The binder covers a surface of the Burkholderia molybdopterin synthase sulfur carrier subunit where strands expose aromatic and aliphatic side chains, bordered by an acidic loop, a polar patch near the N-terminus and the C-terminal tail. It is a 65-residue minibinder that meets this surface with its second and third helices and the loop between them.

Target sequence: MTITVQIPTIMRSLTRDQKYVETDGQTVIEAIAHLERTYPGLQRRLVQSGQLHRFVNIYVNDDDIRFNGGLSARLRDGDTITILPAVAGG

Starting binder sequence: DGRIYNLAYRETKRRYAGFRSPEAREKMMAALIELSEIATEDPEEREEYAEVILKHARKVAAKFQ

All structures and binding outcomes described here come from computation, not experiment. Each candidate makes one replacement in the binder and is compared with the working design, the best found up to that point.

## Candidate 1: K55→Q

K55→Q, in helix 3, ranks far lower than the starting design. The lysine rests against target D62, so a neutral glutamine may forfeit useful positive charge beside the acidic loop. The candidate has no reliable modelled placement in which to check this, and K55 stays.

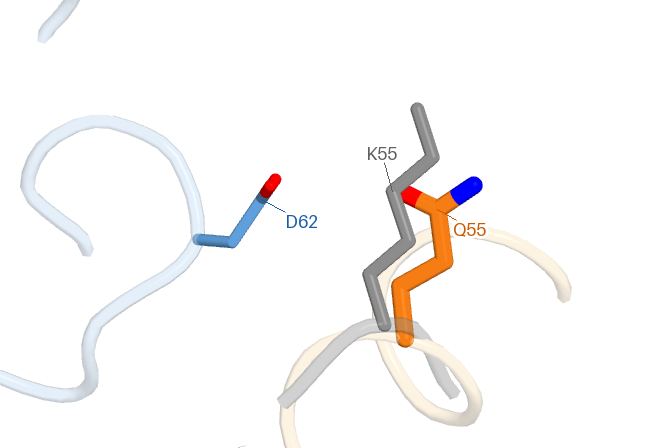
K55→Q overlaid on the earlier pose near target D62, with the old side chain gray, the new one orange and the target residue blue. In every panel, a dashed line is a polar contact in that particular model; some don't hold up in repeat predictions, and the text doesn't count them.

## Candidate 2: Y49→K

With Y49→K in helix 3, the binder is predicted to bind much more weakly. The tyrosine lies across target T82, L84 and P85 and hydrogen-bonds to the backbone of I83. Lysine's contacts are uncertain, but a flexible, charged chain is probably a poor substitute for a ring on this largely nonpolar patch.

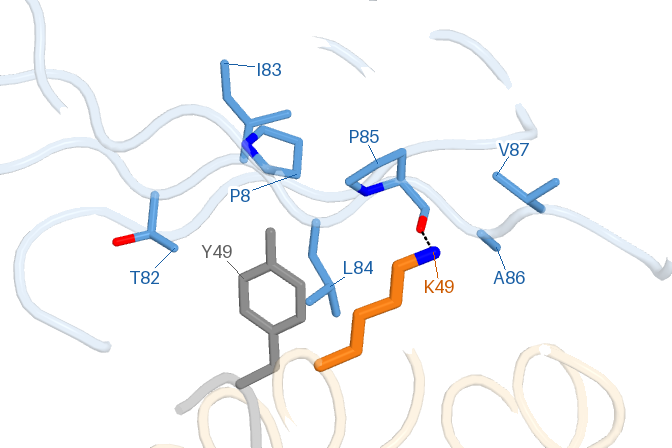
Y49→K with target P8 and the stretch from T82 to V87.

## Candidate 3: D42→K

D42→K, in the loop before helix 3, is expected to hurt. The aspartate only grazes target T9, and the candidate cannot be placed with confidence, so contacts explain little. Reversing the charge might disturb the start of the helix, where aspartate is often stabilizing.

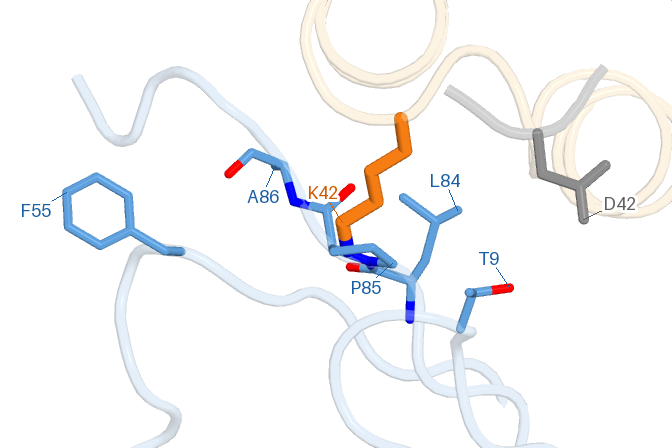
D42→K overlaid on the earlier pose, with target T9, F55 and L84 to A86.

## Candidate 4: I53→R

The helix 3 replacement I53→R is inferior by the score. Isoleucine sits against target Y59 and L84, a hydrophobic pairing. No dependable arrangement emerges for arginine, whose long, charged side chain is probably hard to accommodate there.

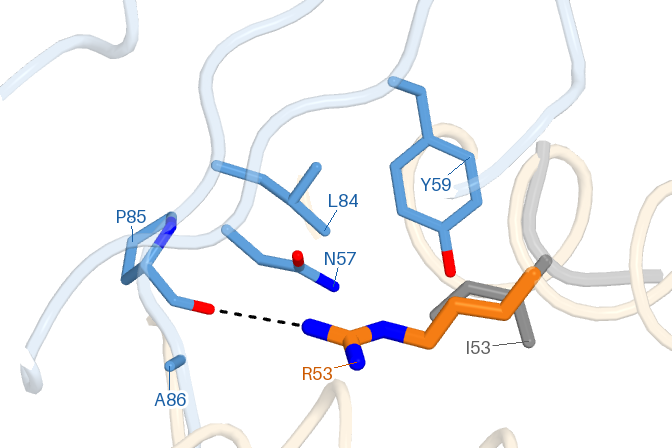
I53→R with target N57, Y59 and L84 to A86.

## Candidate 5: E48→L

E48→L, also in helix 3, ranks lower. The glutamate forms a hydrogen bond with target Q6 and a salt bridge with target K19. Leucine can make neither, which plausibly accounts for the decline, although the new complex is too uncertain to interpret.

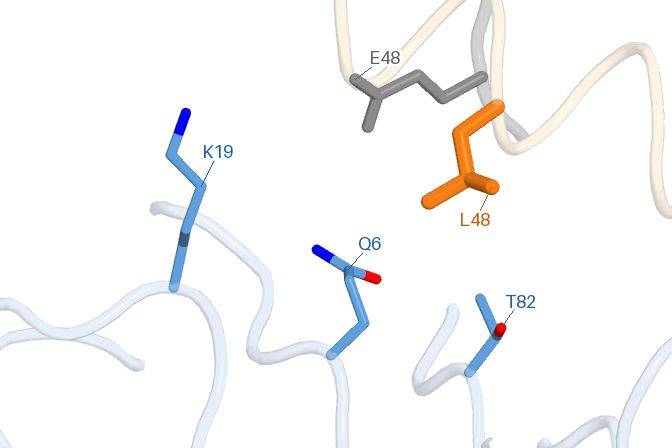
E48→L with target Q6, K19 and T82.

## Candidate 6: E45→Q

E45→Q, early in helix 3, is expected to hurt greatly. The glutamate touches target P8, hydrogen-bonds to the side chain and backbone of T9, and forms a salt bridge with R12. Glutamine has similar reach but no charge and yields no trustworthy pose, suggesting that the carboxylate matters.

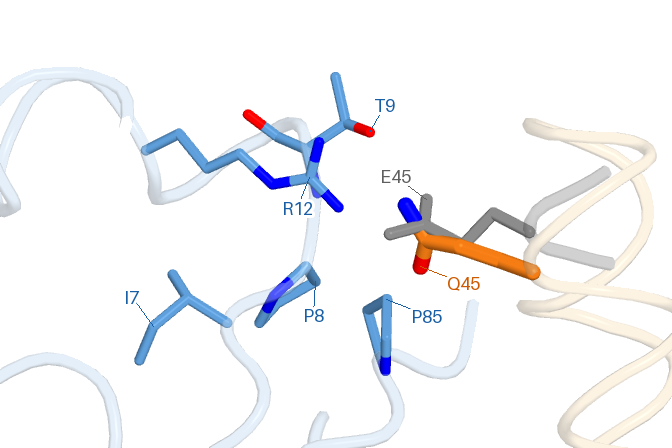
E45→Q overlaid on the earlier pose, with target P8, T9 and R12.

## Candidate 7: E45→D

E45→D is predicted to bind more weakly. Aspartate keeps the negative charge but is one methylene shorter, and its placement is unresolved. Together with the glutamine result, this suggests that engaging target T9 and R12 takes both charge and length. The starting sequence remains the working design.

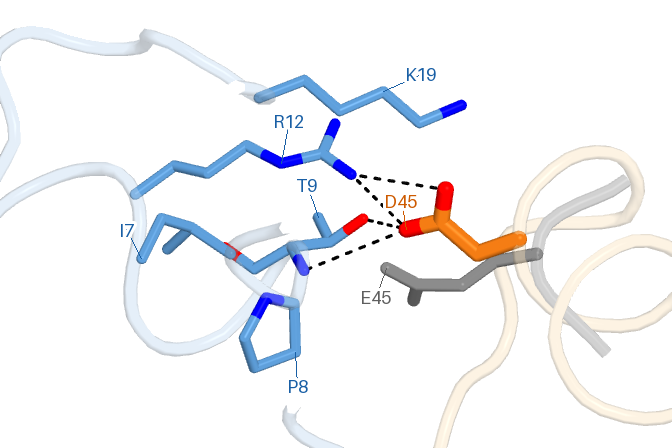
E45→D with target P8, T9, R12 and K19.

## Candidate 8: R14→E

R14→E, in helix 1, ranks higher and is carried forward. Neither residue makes a persistent contact with the target, so direct contacts do not explain the gain. An effect on the binder's own charge balance is one possibility.

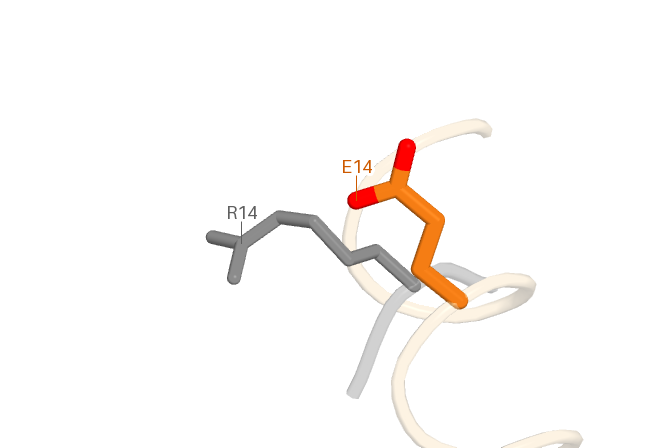
R14→E, with no target residue near enough to be drawn.

## Candidate 9: A39→W

A39→W, in the loop after helix 2, is far inferior to the new working design by the score. Alanine nestles against target P85, A86 and V87, with a backbone-to-backbone hydrogen bond to P85. Tryptophan gives no reliable pose, and its bulk may prevent the main chains from approaching so closely.

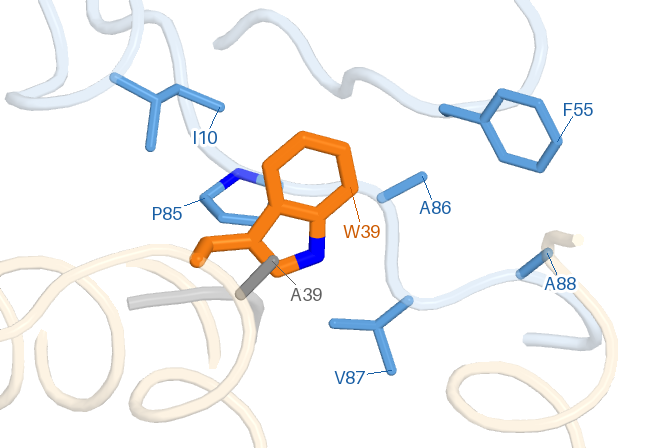
A39→W with target I10, F55 and P85 to A88.

## Candidate 10: Y49→K

Y49→K, now made alongside binder E14, again ranks far lower. It removes the ring that covers target T82, L84 and P85 and the hydrogen bond to the I83 backbone, with no credible new arrangement in their place. The need for tyrosine over lysine appears to hold in both backgrounds.

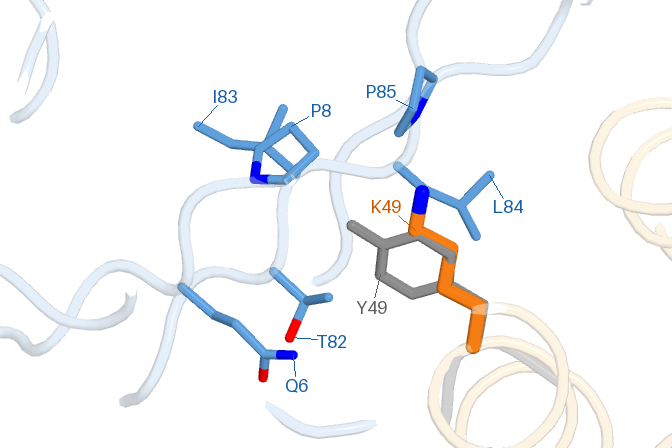
Y49→K overlaid on the earlier pose, with target Q6, P8 and T82 to P85.

## Candidate 11: H56→R

Much weaker binding is predicted for H56→R in helix 3. In the working design, histidine lies against target Y59 and D64 and hydrogen-bonds to the backbone at D62 and D64. Arginine might seem suited to an acidic loop, yet it leaves the pose uncertain. Histidine's compact shape and bonding geometry probably count for more here than added charge.

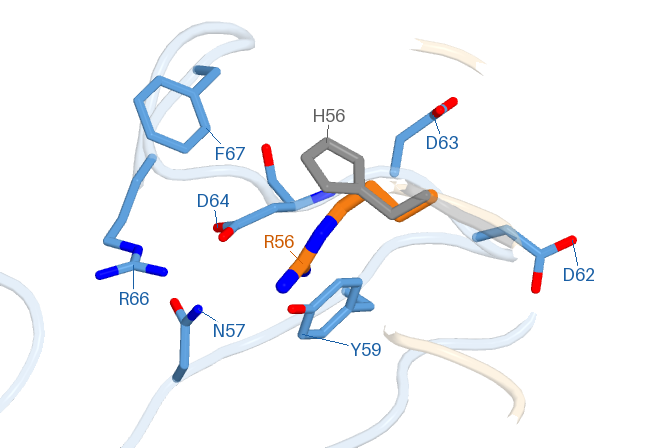
H56→R overlaid on the earlier pose, with target Y59 and D62 to D64.

## Candidate 12: I53→V

I53→V ranks far lower. In the working design isoleucine contacts target L84, whereas the smaller valine contacts Y59. Elsewhere, binder K27 and A30 lose target F67, and binder E34 no longer rests against N57.

New contacts from binder I38 to target L84 and H56 to D63, plus a salt bridge from K55 to D62, do not compensate. With the arginine result, this suggests that position 53 needs both hydrophobicity and the appropriate size to seat the helices.

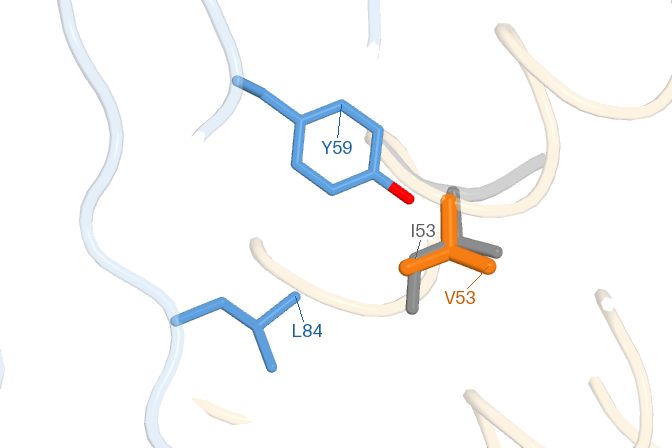
I53→V with target Y59 and L84.

## Candidate 13: V52→Y

The helix 3 replacement V52→Y is expected to hurt severely. Valine fits against the ring of target Y59. A much larger tyrosine may crowd that spot, though the candidate is not placed firmly enough to show a clash.

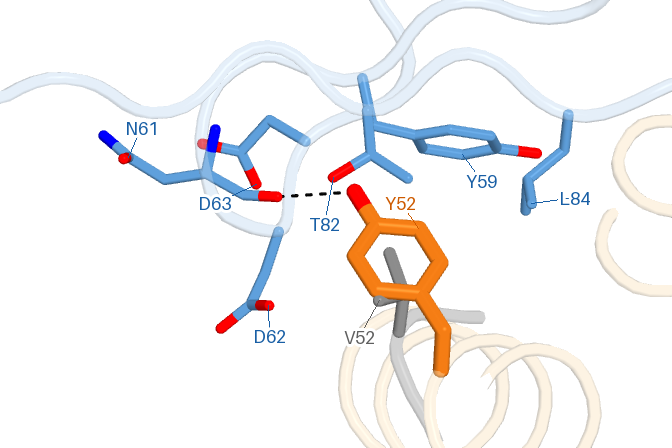
V52→Y with target Y59, N61 to D63, T82 and L84.

## Candidate 14: E37→Y

At the end of helix 2, E37→Y is far inferior by the score. The glutamate hydrogen-bonds to target V87 through the two backbones, which tyrosine could in principle also do. With the new pose undetermined, the contacts leave this loss unexplained.

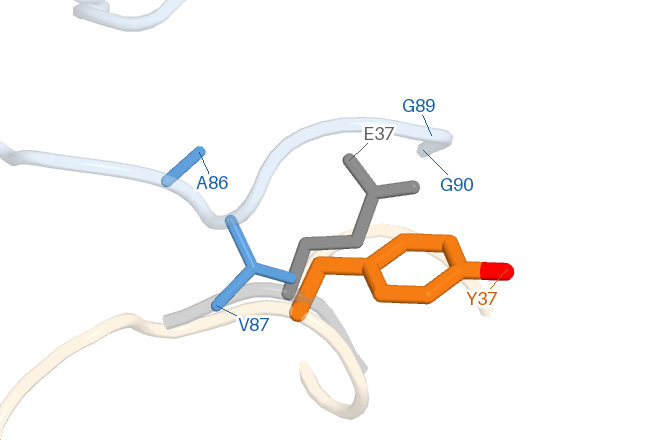
E37→Y with target A86, V87, G89 and G90.

## Candidate 15: E37→L

E37→L is predicted to bind far more weakly. The backbone hydrogen bond to target V87 survives. Binder A30 loses target F67, while binder K55 gains a salt bridge to D62 and H56 a contact with D63. These shifts do not clearly explain so large a drop. Both replacements at position 37 remove a charge and add hydrophobic surface, so either property may be involved. E37 stays.

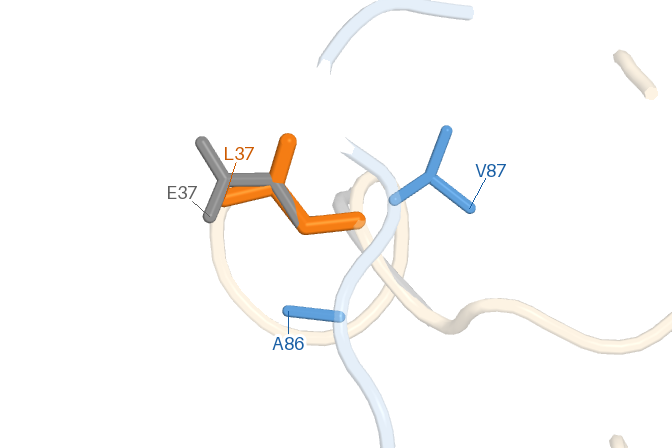
E37→L with target A86 and V87.

## Candidate 16: K27→R

K27→R, in helix 2, is expected to help and joins R14→E in the working design. Both side chains lie against target F67, while binder E45 loses its contact with target P8. Arginine's flat guanidinium group may suit the aromatic ring better than lysine does, though the contacts alone do not establish this.

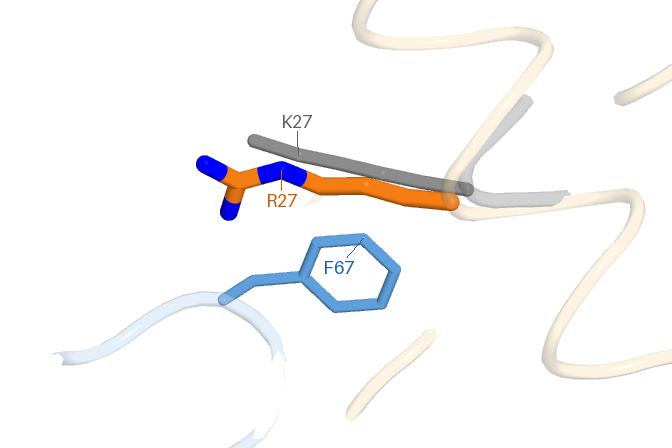
K27→R with target F67.

## Candidate 17: E34→N

Tighter binding is predicted for E34→N in helix 2, and it is kept. Glutamate hydrogen-bonds to target N57 and Y59, presses against them and L84, and forms a salt bridge with R66, but it also sits close to the negative charge of D64.

Asparagine gives up that packing and the salt bridge while hydrogen-bonding to target N57, Y59, D64 and R66, and binder I38 now reaches L84. The neutral amide probably helps by turning a repulsion with D64 into a hydrogen bond.

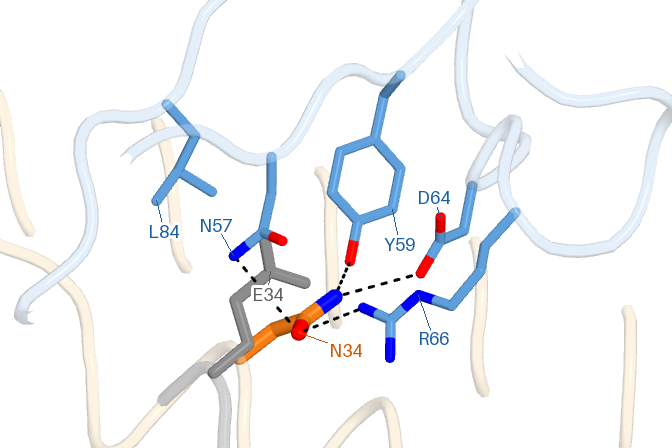
E34→N with target N57, Y59, D64, R66 and L84.

## Candidate 18: M28→L

M28→L, in helix 2, is superior by the score and is retained. Neither side chain engages the target consistently, so the interface offers no explanation. Leucine is less flexible and favors helices, and it may steady the binder's own fold.

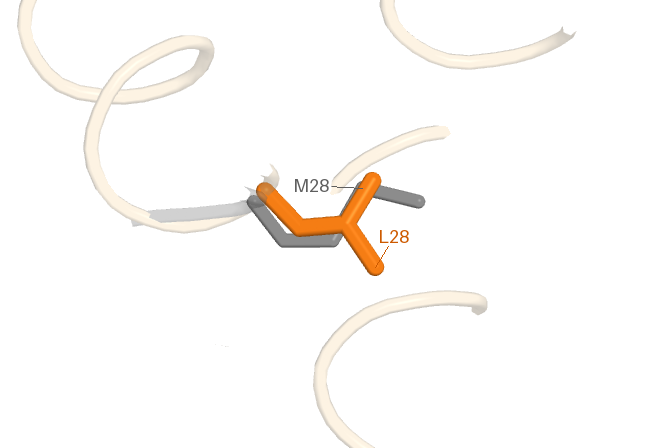
M28→L, with no target residue close enough to appear.

## The resulting design and the target's preferences

The best design overall carries R14→E + K27→R + M28→L + E34→N. It ranks far higher than the start, and its interface is predicted with confidence.

Final binder sequence: DGRIYNLAYRETKERYAGFRSPEARERLMAALINLSEIATEDPEEREEYAEVILKHARKVAAKFQ

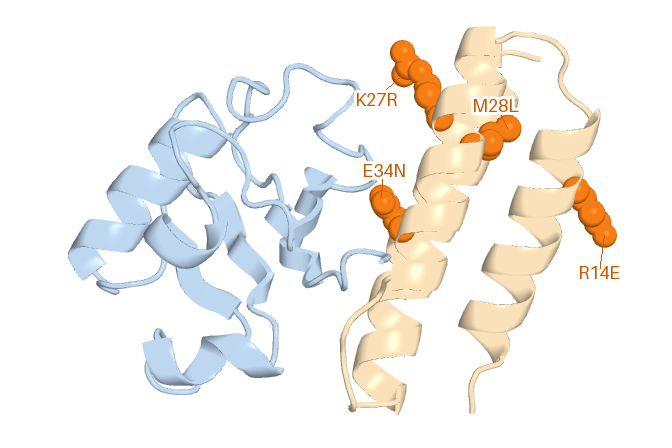
The final complex, with the target pale blue, the binder pale orange and the side chains that differ from the start as orange spheres.

The predictions favor a closely fitted hydrophobic center, with binder Y49 over target T82, L84 and P85, V52 against Y59, and I53 against Y59 and L84. Along the target's tail, they favor a small residue at binder position 39 and glutamate at 37, whose backbones bond to P85 and V87 respectively.

Around this center, the preferred polar residues match their surroundings in both charge and shape. Binder glutamates 45 and 48 pair with target R12 and K19. The target's acidic loop is met by binder K55, H56 and the unvaried K59, with a neutral amide at position 34 where target D64 and R66 lie together. Arginine is preferred to lysine at binder position 27, beside target F67. Away from the interface, binder E14 and L28 are favored for reasons the contacts do not reveal.

The predictions disfavor positive charge in the hydrophobic center, large aromatics at binder positions 39 and 52, a smaller side chain at 53 and hydrophobic replacements at 37 or 48. They also argue against shortening or neutralizing E45, neutralizing K55, reversing the charge of D42 and exchanging H56 for arginine.